The target is an unannotated protein from an Actinomycetes bacterium, possibly a single domain of it.

Target sequence: MQIRKLKNGAVVLDDSYNANPASMRAALETLLTFSGARRVAFCGLMAELAEPSEDHLAIALLAKQNQIELVAIETDLYGVRPINFSQARQVLAELSEGDLVLVKGSKVAGLVGLCEGL

Starting binder sequence: SEYEEFDEDLDEEQIKKAKKIVKAMKKAYKEEMKKLSKKERKKFIKYLIMVTKYVVLLAFALGQPNISPEDVAKKVKKRNPNVKDAIDYLDDDQ

In silico complex, binder last:
């Protein structure tokens, strides 16, 4: 788990090594504890779940109810149109100072290095 | 032992703040926690520790190391009034 400050000034909670519903909820809760201009969560697959569709949709609903923009990366389980890794880097690069960001997914989601060079 | 996760990710100053936040959250949820079984309470405390670790790391990164433990606890409880929802996301064993 790592905190990153991007060149554009956005502050990222980079937790791209694992994810489950509890840790995802805890990370989203953290974004809500602080004032920010935008709250954006870049979410990948949560692997090895007994009820993957229900669990991903619950996270998406939590984000929506709290005005956190959820960007789904390479999985449609969150119930929104996913984008790929390259597109997610473009969205990250367009953020600004005051933005609070989460990057989180299971290891197999391949999000390690998403913020590299940004 | 419940604070072992802090030792791996937080420095000494951050651990001190994190312990105060967990204490404030336990106080804010005191009546709700009394209604839980011992196993459920342990799971809920594990969730509170997870939230606290993330909050402390972000607070320090944002230049807000003096964030009030009581304010954090109030905000968390306002958004998470149902303790059972938090427990359902955790594994049964540690």
């Amino acid at each position: 788990m790592q905190i990153r400050k991007l060149k554009n000034g956005a502050v990222v909670l980079d937790d791209s090594y694992n994810a489950n519903p509890a840790s995802m909820r805890a990370a989203l809760e953290t974004l809500l504890t602080f004032s920010g201009a935008r709250r954006v969560a870049f979410c990948g697959l949560m692997a090895e779940l007994a009820e993957p569709s229900e669990d991903h949709l619950a996270i998406a609903l939590l984000a929506k109810q709290n005005q956190i923009e959820l960007v789904a990366i390479e999985t449609d389980l969150y119930g929104v149109r996913p984008i790929n890794f390259s597109q997610a880097r473009q969205v990250l690069a367009e953020l600004s100072e005051g933005d609070l960001v989460l990057v989180k997914g299971s290891k197999v989601a391949g999000l390690v290095g998403l913020c590299e060079g940004l | 032992s419940e604070y072992e996760e802090f030792d791996e990710d937080l420095d000494e100053e951050q651990i001190k703040k994190a312990k105060k936040i967990v204490k404030a959250m336990k106080k804010a949820y005191k009546e709700e926690m009394k209604k839980l079984s011992k196993k459920e309470r342990k799971k809920f405390i594990k969730y509170l520790i997870m939230v606290t670790k993330y909050v402390v790391l972000l607070a320090f990164a944002l230049g807000q190391p003096n964030i009030s433990p009581e304010d954090v606890a109030k905000k968390v409880k306002k958004r998470n009034p149902n303790v059972k929802d938090a427990i359902d996301y955790l594994d049964d064993d540690q």

None of these binders has been made or tested, so all structures and binding effects are predictions.

Problem: What do the binder substitutions L58→A in helix 3 and R79→Y in helix 4 do to the starting design?

Solution: Computed binding goes down, and the starting design remains the current lead. A58 keeps the target's F34 but no longer reaches T30. Y79 still lies against target L32 but gives up arginine's salt bridge to E29 and its hydrogen bonds. Either loss could be responsible.

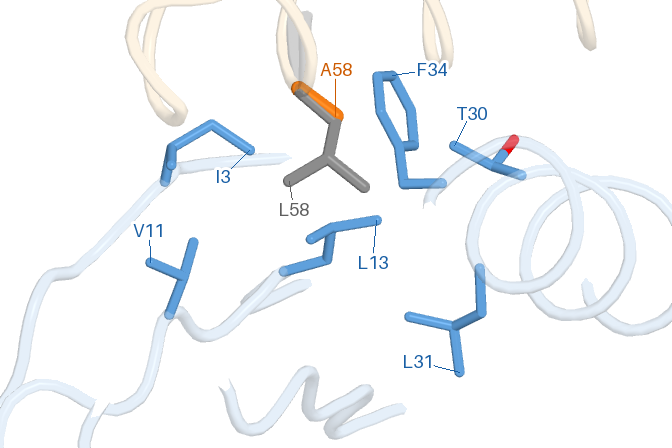
L58→A near target T30 and F34, with the old side chain gray, the new one orange and target residues blue. Only one of the repeated predictions is pictured each time, with dashes for its possible hydrogen bonds; the text counts only contacts that most of the models share.

Problem: How does R79→I fare together with the loop substitution L90→V?

Solution: This is a better predicted binder and becomes the current lead. I79 rests on target E29 and L32 without arginine's polar bonds, so those appear dispensable. Binder Y47 gains a hydrogen bond to E29 as binder N80 loses one. V90 only grazes target A22, and neither substitution can be credited alone.

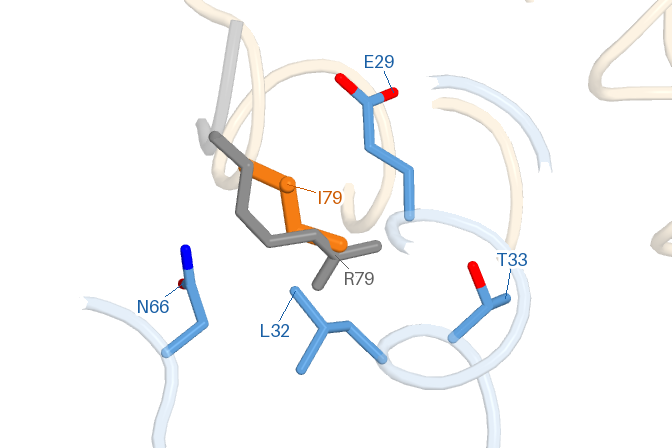
R79→I beside target E29, L32 and T33.

Problem: What happens with two asparagines, L58→N and V76→N in helix 4?

Solution: They are predicted to destabilize the complex greatly. N76 adds a hydrogen bond to target E29, and N58 still touches target T30 and F34. Burying a polar amide beside a phenyl ring probably costs more than the new bond returns.

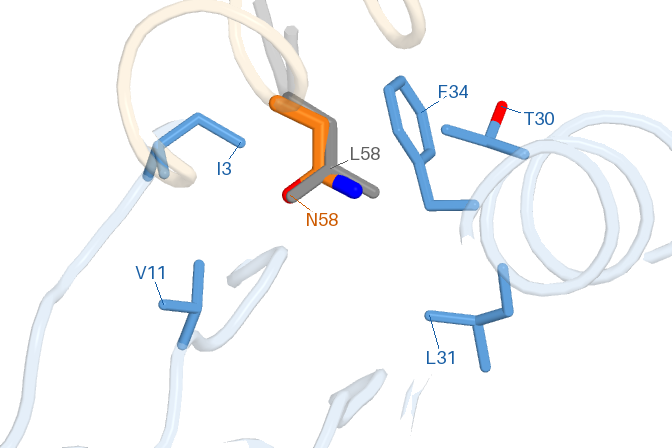
L58→N near target T30 and F34.

Problem: What about V55→L and L62→A, both in helix 3?

Solution: The calculation strongly disfavors the pair. L55 adds contact with target T33, but A62 hardly reaches target V11 and loses F34 and L100. Emptying that hydrophobic patch is the likelier cause.

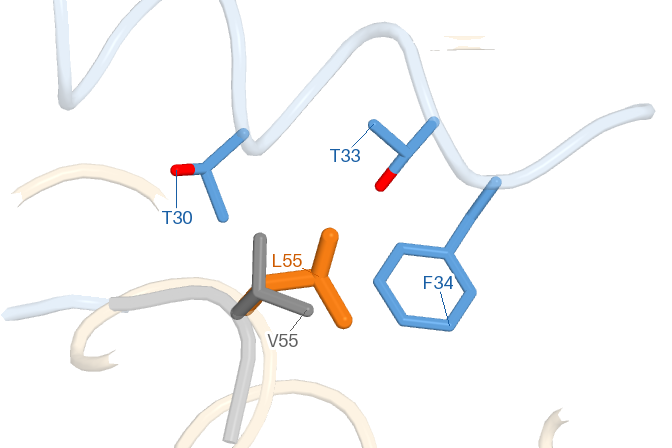
V55→L beside target T30, T33 and F34.

Problem: How does the current lead respond to Y54→W in helix 3 and K75→L in helix 4?

Solution: Computed binding goes down sharply. Y54 lies across target M1, L13, A26, A27 and T30 and hydrogen-bonds to D15 and K104. Tryptophan loses both bonds and both alanine contacts, perhaps fitting poorly. L75 also drops lysine's hydrogen bond to the target's T33 backbone.

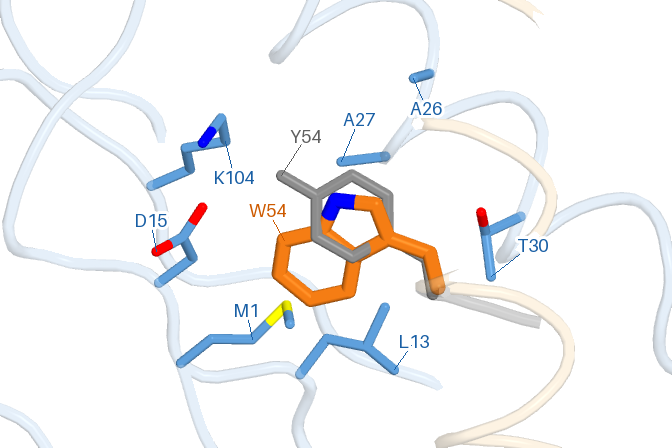
Y54→W among target M1, L13, D15 and K104.

Problem: What comes of V55→F with Y89→W in helix 5?

Solution: Predicted binding is about the same, so the current lead stays. F55 trades target T30 for T33 and keeps F34, while binder I67 loses F34. W89 covers target P21, A22 and R25 just as tyrosine does, so the larger rings seem to add little.

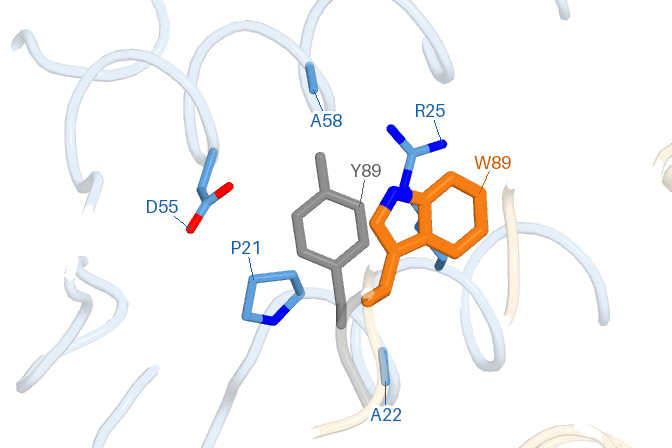
Y89→W over target P21, A22 and R25.

Problem: What is the effect of the loop substitution Q64→M with I79→V?

Solution: The calculation sees little difference, and neither is kept. M64 settles against target F34, which glutamine only skims. V79 retains target E29 and L32, suggesting that a smaller branched side chain can serve here.

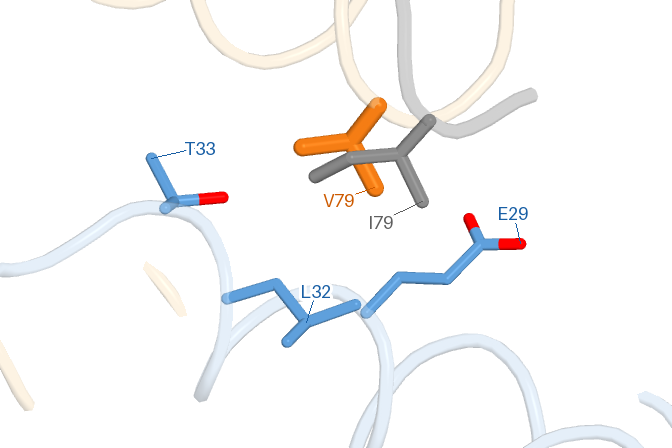
I79→V beside target E29 and L32.

Problem: How do Y54→K and L58→I perform?

Solution: The result is a much poorer predicted binder. K54 forms a salt bridge with target D15 but keeps only M1 of tyrosine's packing partners. I58 leaves target T30 for I3 and L100, still touching F34. The binder shifts and its Y47 loses its contacts, which the charge pair apparently cannot offset.

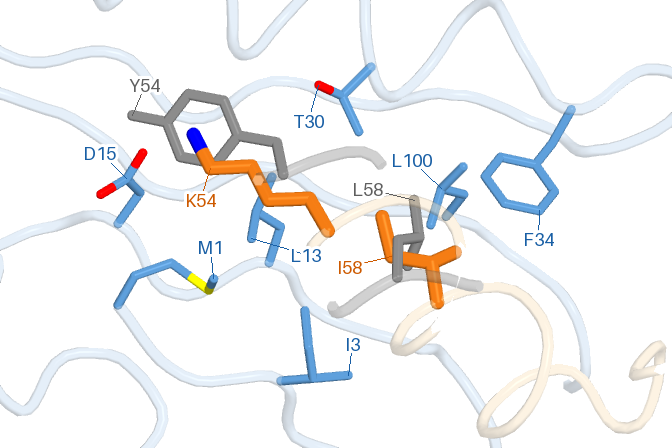
Y54→K and L58→I near target M1, D15, T30 and F34.

Problem: What follows from N80→V in a loop and A86→V in helix 5?

Solution: The pair is predicted to boost binding and is carried into the current lead. V80 sits against target E29 as asparagine did, and V86 brushes target R25, where alanine made no lasting contact. Extra nonpolar cover may help, though such small contact changes explain little.

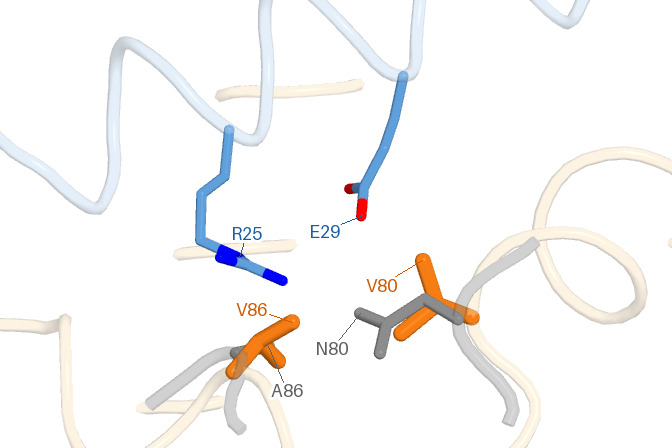
N80→V and A86→V beside target R25 and E29.

Problem: What do D9→P in helix 1 and A61→L in helix 3 do?

Solution: They are predicted to diminish binding greatly. P9 loses contact with target M1, and proline can disrupt a helix. L61 extends from target I3 to R4 and V11, yet binder Y47, M50 and Y54 each lose an interaction, possibly because the added bulk displaces helix 3.

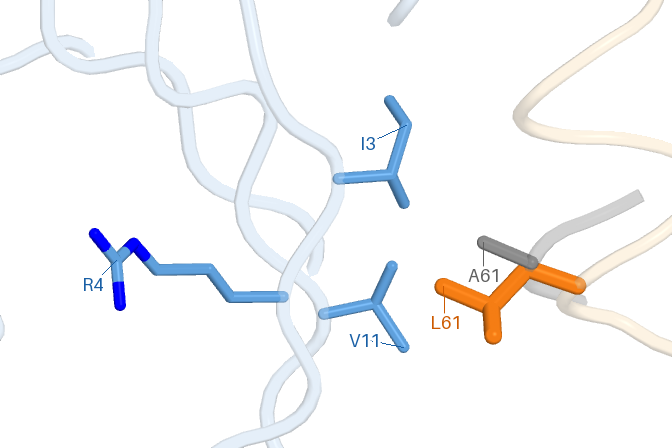
A61→L against target I3, R4 and V11.

Problem: How does helix 3 take Y47→L and L62→V?

Solution: Computed binding falls steeply. Y47 lies along target A22, R25 and A26 and hydrogen-bonds to E29 and the A26 backbone. Leucine, shorter and lacking a hydroxyl, just skims the two alanines. V62 also falls short of target L100, so both may contribute.

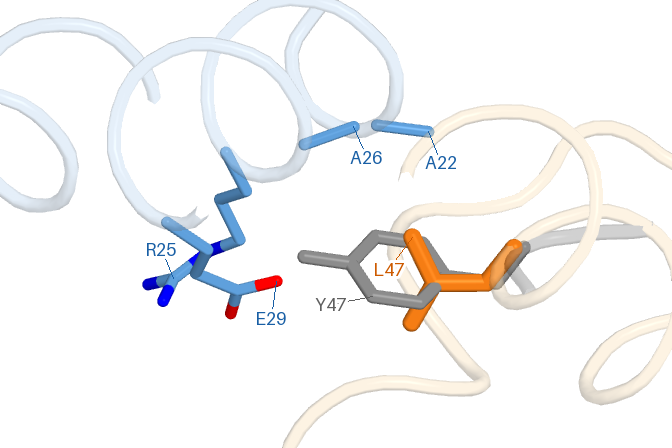
Y47→L near target A22, R25, A26 and E29.

Problem: What results from V76→F and Y89→L?

Solution: The calculation favors this design, making it the current lead. F76 leans on target E29, whereas valine only grazes T33. L89 keeps target P21, A22 and R25, while binder M50 gains contact with A26 and binder V86 sits more firmly on R25. Closer packing along this target helix plausibly explains the gain.

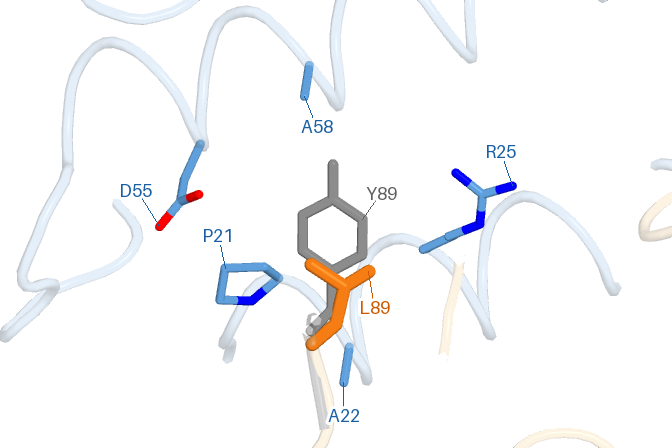
Y89→L over target P21, A22 and R25.

Problem: What happens with L62→Y and V90→I?

Solution: They are predicted to destabilize the complex. Y62 hydrogen-bonds to the target's G98 backbone and keeps V11 and L100, but leaves F34. I90, like valine, scarcely meets target A22, so the fit at position 62 is the likelier cause.

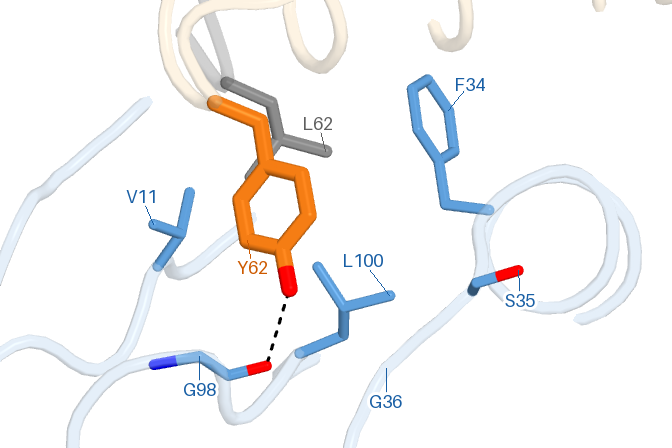
L62→Y among target V11, F34, G98 and L100.

Problem: How does Y47→L fare alongside L57→V, also in helix 3?

Solution: This is a far poorer predicted binder. V57 preserves leucine's contacts with target M1 and I3, whereas L47 loses both hydrogen bonds and only brushes target A26. That points toward the missing tyrosine.

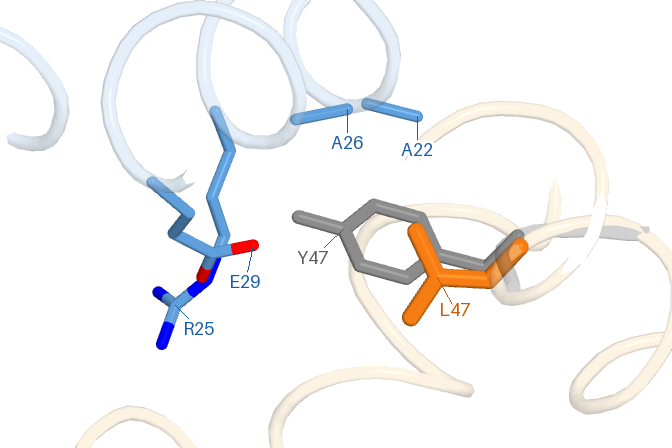
Y47→L near target R25, A26 and E29.

Problem: What do V55→I and L89→E change?

Solution: Computed binding hardly moves, and the current lead stands. I55 touches target T30 and F34 just as valine does. E89 gains a salt bridge with target R25 but loses P21 and approaches the target's negatively charged D55, effects that may cancel.

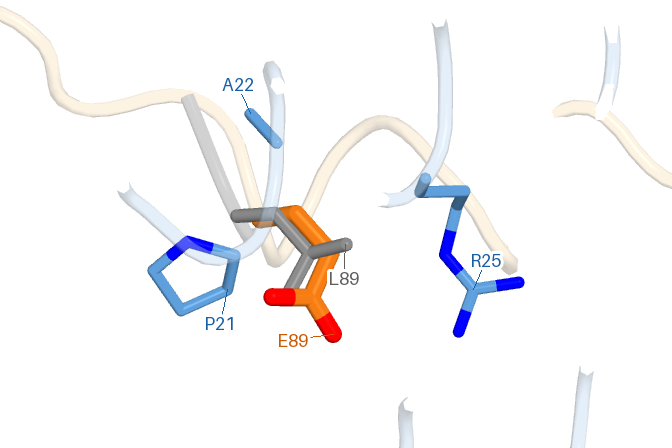
L89→E near target P21, A22 and R25.

Problem: What if V55→I is paired with A59→V in helix 3?

Solution: The calculation finds no clear preference, so neither is kept. Both side chains retain their partners around target F34. A few contacts appear elsewhere, but binder I67 loses F34 and binder F76 loses target E29, suggesting a roughly even exchange.

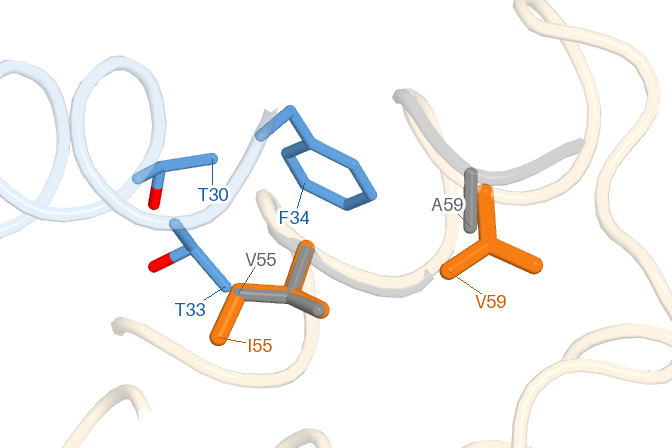
V55→I and A59→V around target T30, T33 and F34.

Problem: How do Y54→Q and A59→L compare with the current lead?

Solution: Predicted binding is roughly unchanged, and the current lead stays. Q54 loses the hydrogen bonds to target D15 and K104 but keeps M1, L13, A27 and T30, while L59 stays on target F34. Unless L59 compensates, packing at position 54 may matter more than those bonds.

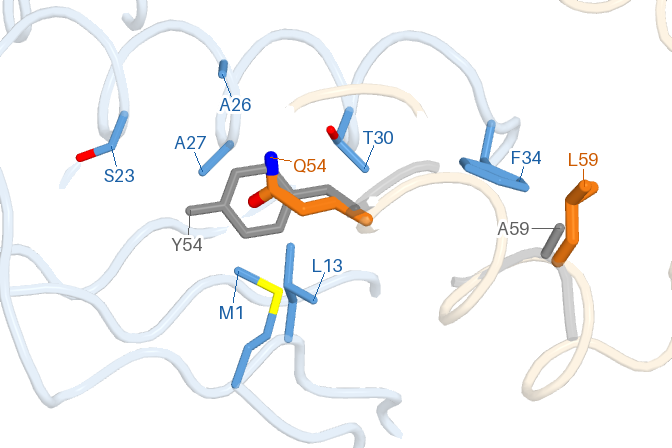
Y54→Q and A59→L near target L13, A27, T30 and F34.

Problem: What is the effect of A59→E with V90→A?

Solution: The pair is predicted to diminish binding. A90 remains marginal at target A22, and binder L58 loses target T30. E59 still touches target F34, but places a charge against a hydrophobic ring, a plausible penalty.

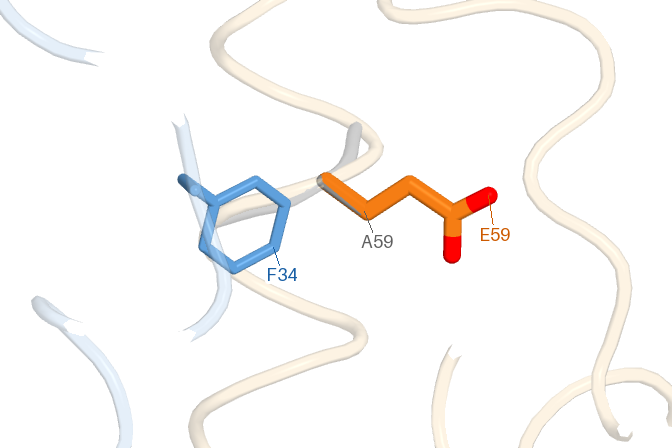
A59→E beside target F34.

Problem: What comes of Y47→L with F76→R?

Solution: Computed binding goes down by a wide margin. R76 makes a salt bridge with target E29, but binder V80 loses that residue, and L47 has only a glancing contact with target A22. Three different pairings with Y47→L now fare similarly, implicating the tyrosine's loss without isolating it.

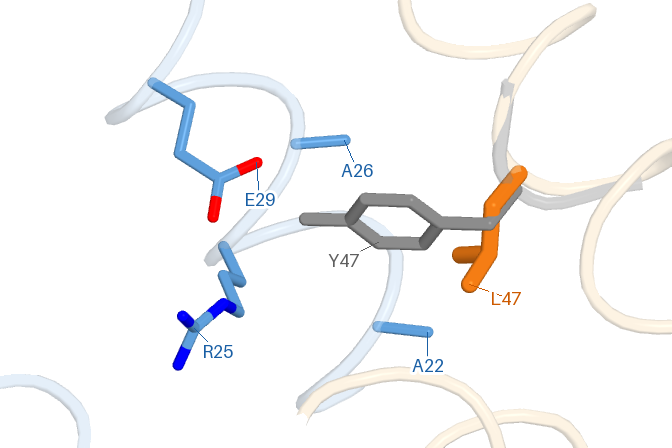
Y47→L near target A22, A26 and E29.

The best design overall carries V76→F, R79→I, N80→V, A86→V, Y89→L and L90→V. It is a far better predicted binder than the start, with a confidently modelled interface.

Final sequence: SEYEEFDEDLDEEQIKKAKKIVKAMKKAYKEEMKKLSKKERKKFIKYLIMVTKYVVLLAFALGQPNISPEDVAKKFKKIVPNVKDVIDLVDDDQ

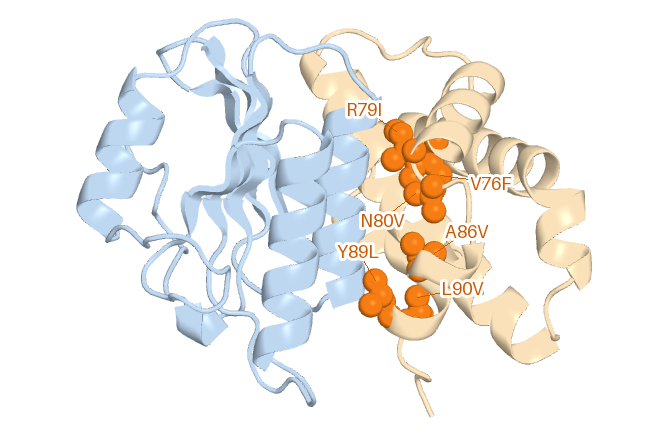
The whole final complex, with the target pale blue, the binder pale orange and side chains that differ from the start as orange spheres.

The predictions favor a binder whose helix 3 carries the interface. Position 47 suits tyrosine, which spans target A22, R25 and A26 and hydrogen-bonds to E29. Position 54 needs to cover target M1, L13, A27 and T30, as tyrosine and apparently glutamine do. Leucine is preferred at binder positions 58 and 62, against the hydrophobic patch around target F34, while 55 and 59 tolerate several nonpolar sizes.

Along target P21 to L32, the calculation favors nonpolar side chains at binder positions 76, 79, 80, 86 and 89. Designs that add salt bridges at the expense of packing bring no predicted gain. Since every round pairs two substitutions, single-position lessons remain inferences, but the predictions argue against shortening Y47, replacing L58 or L62, putting tryptophan or lysine at 54, combining proline at 9 with bulk at 61, and placing asparagine or glutamate against the target's F34.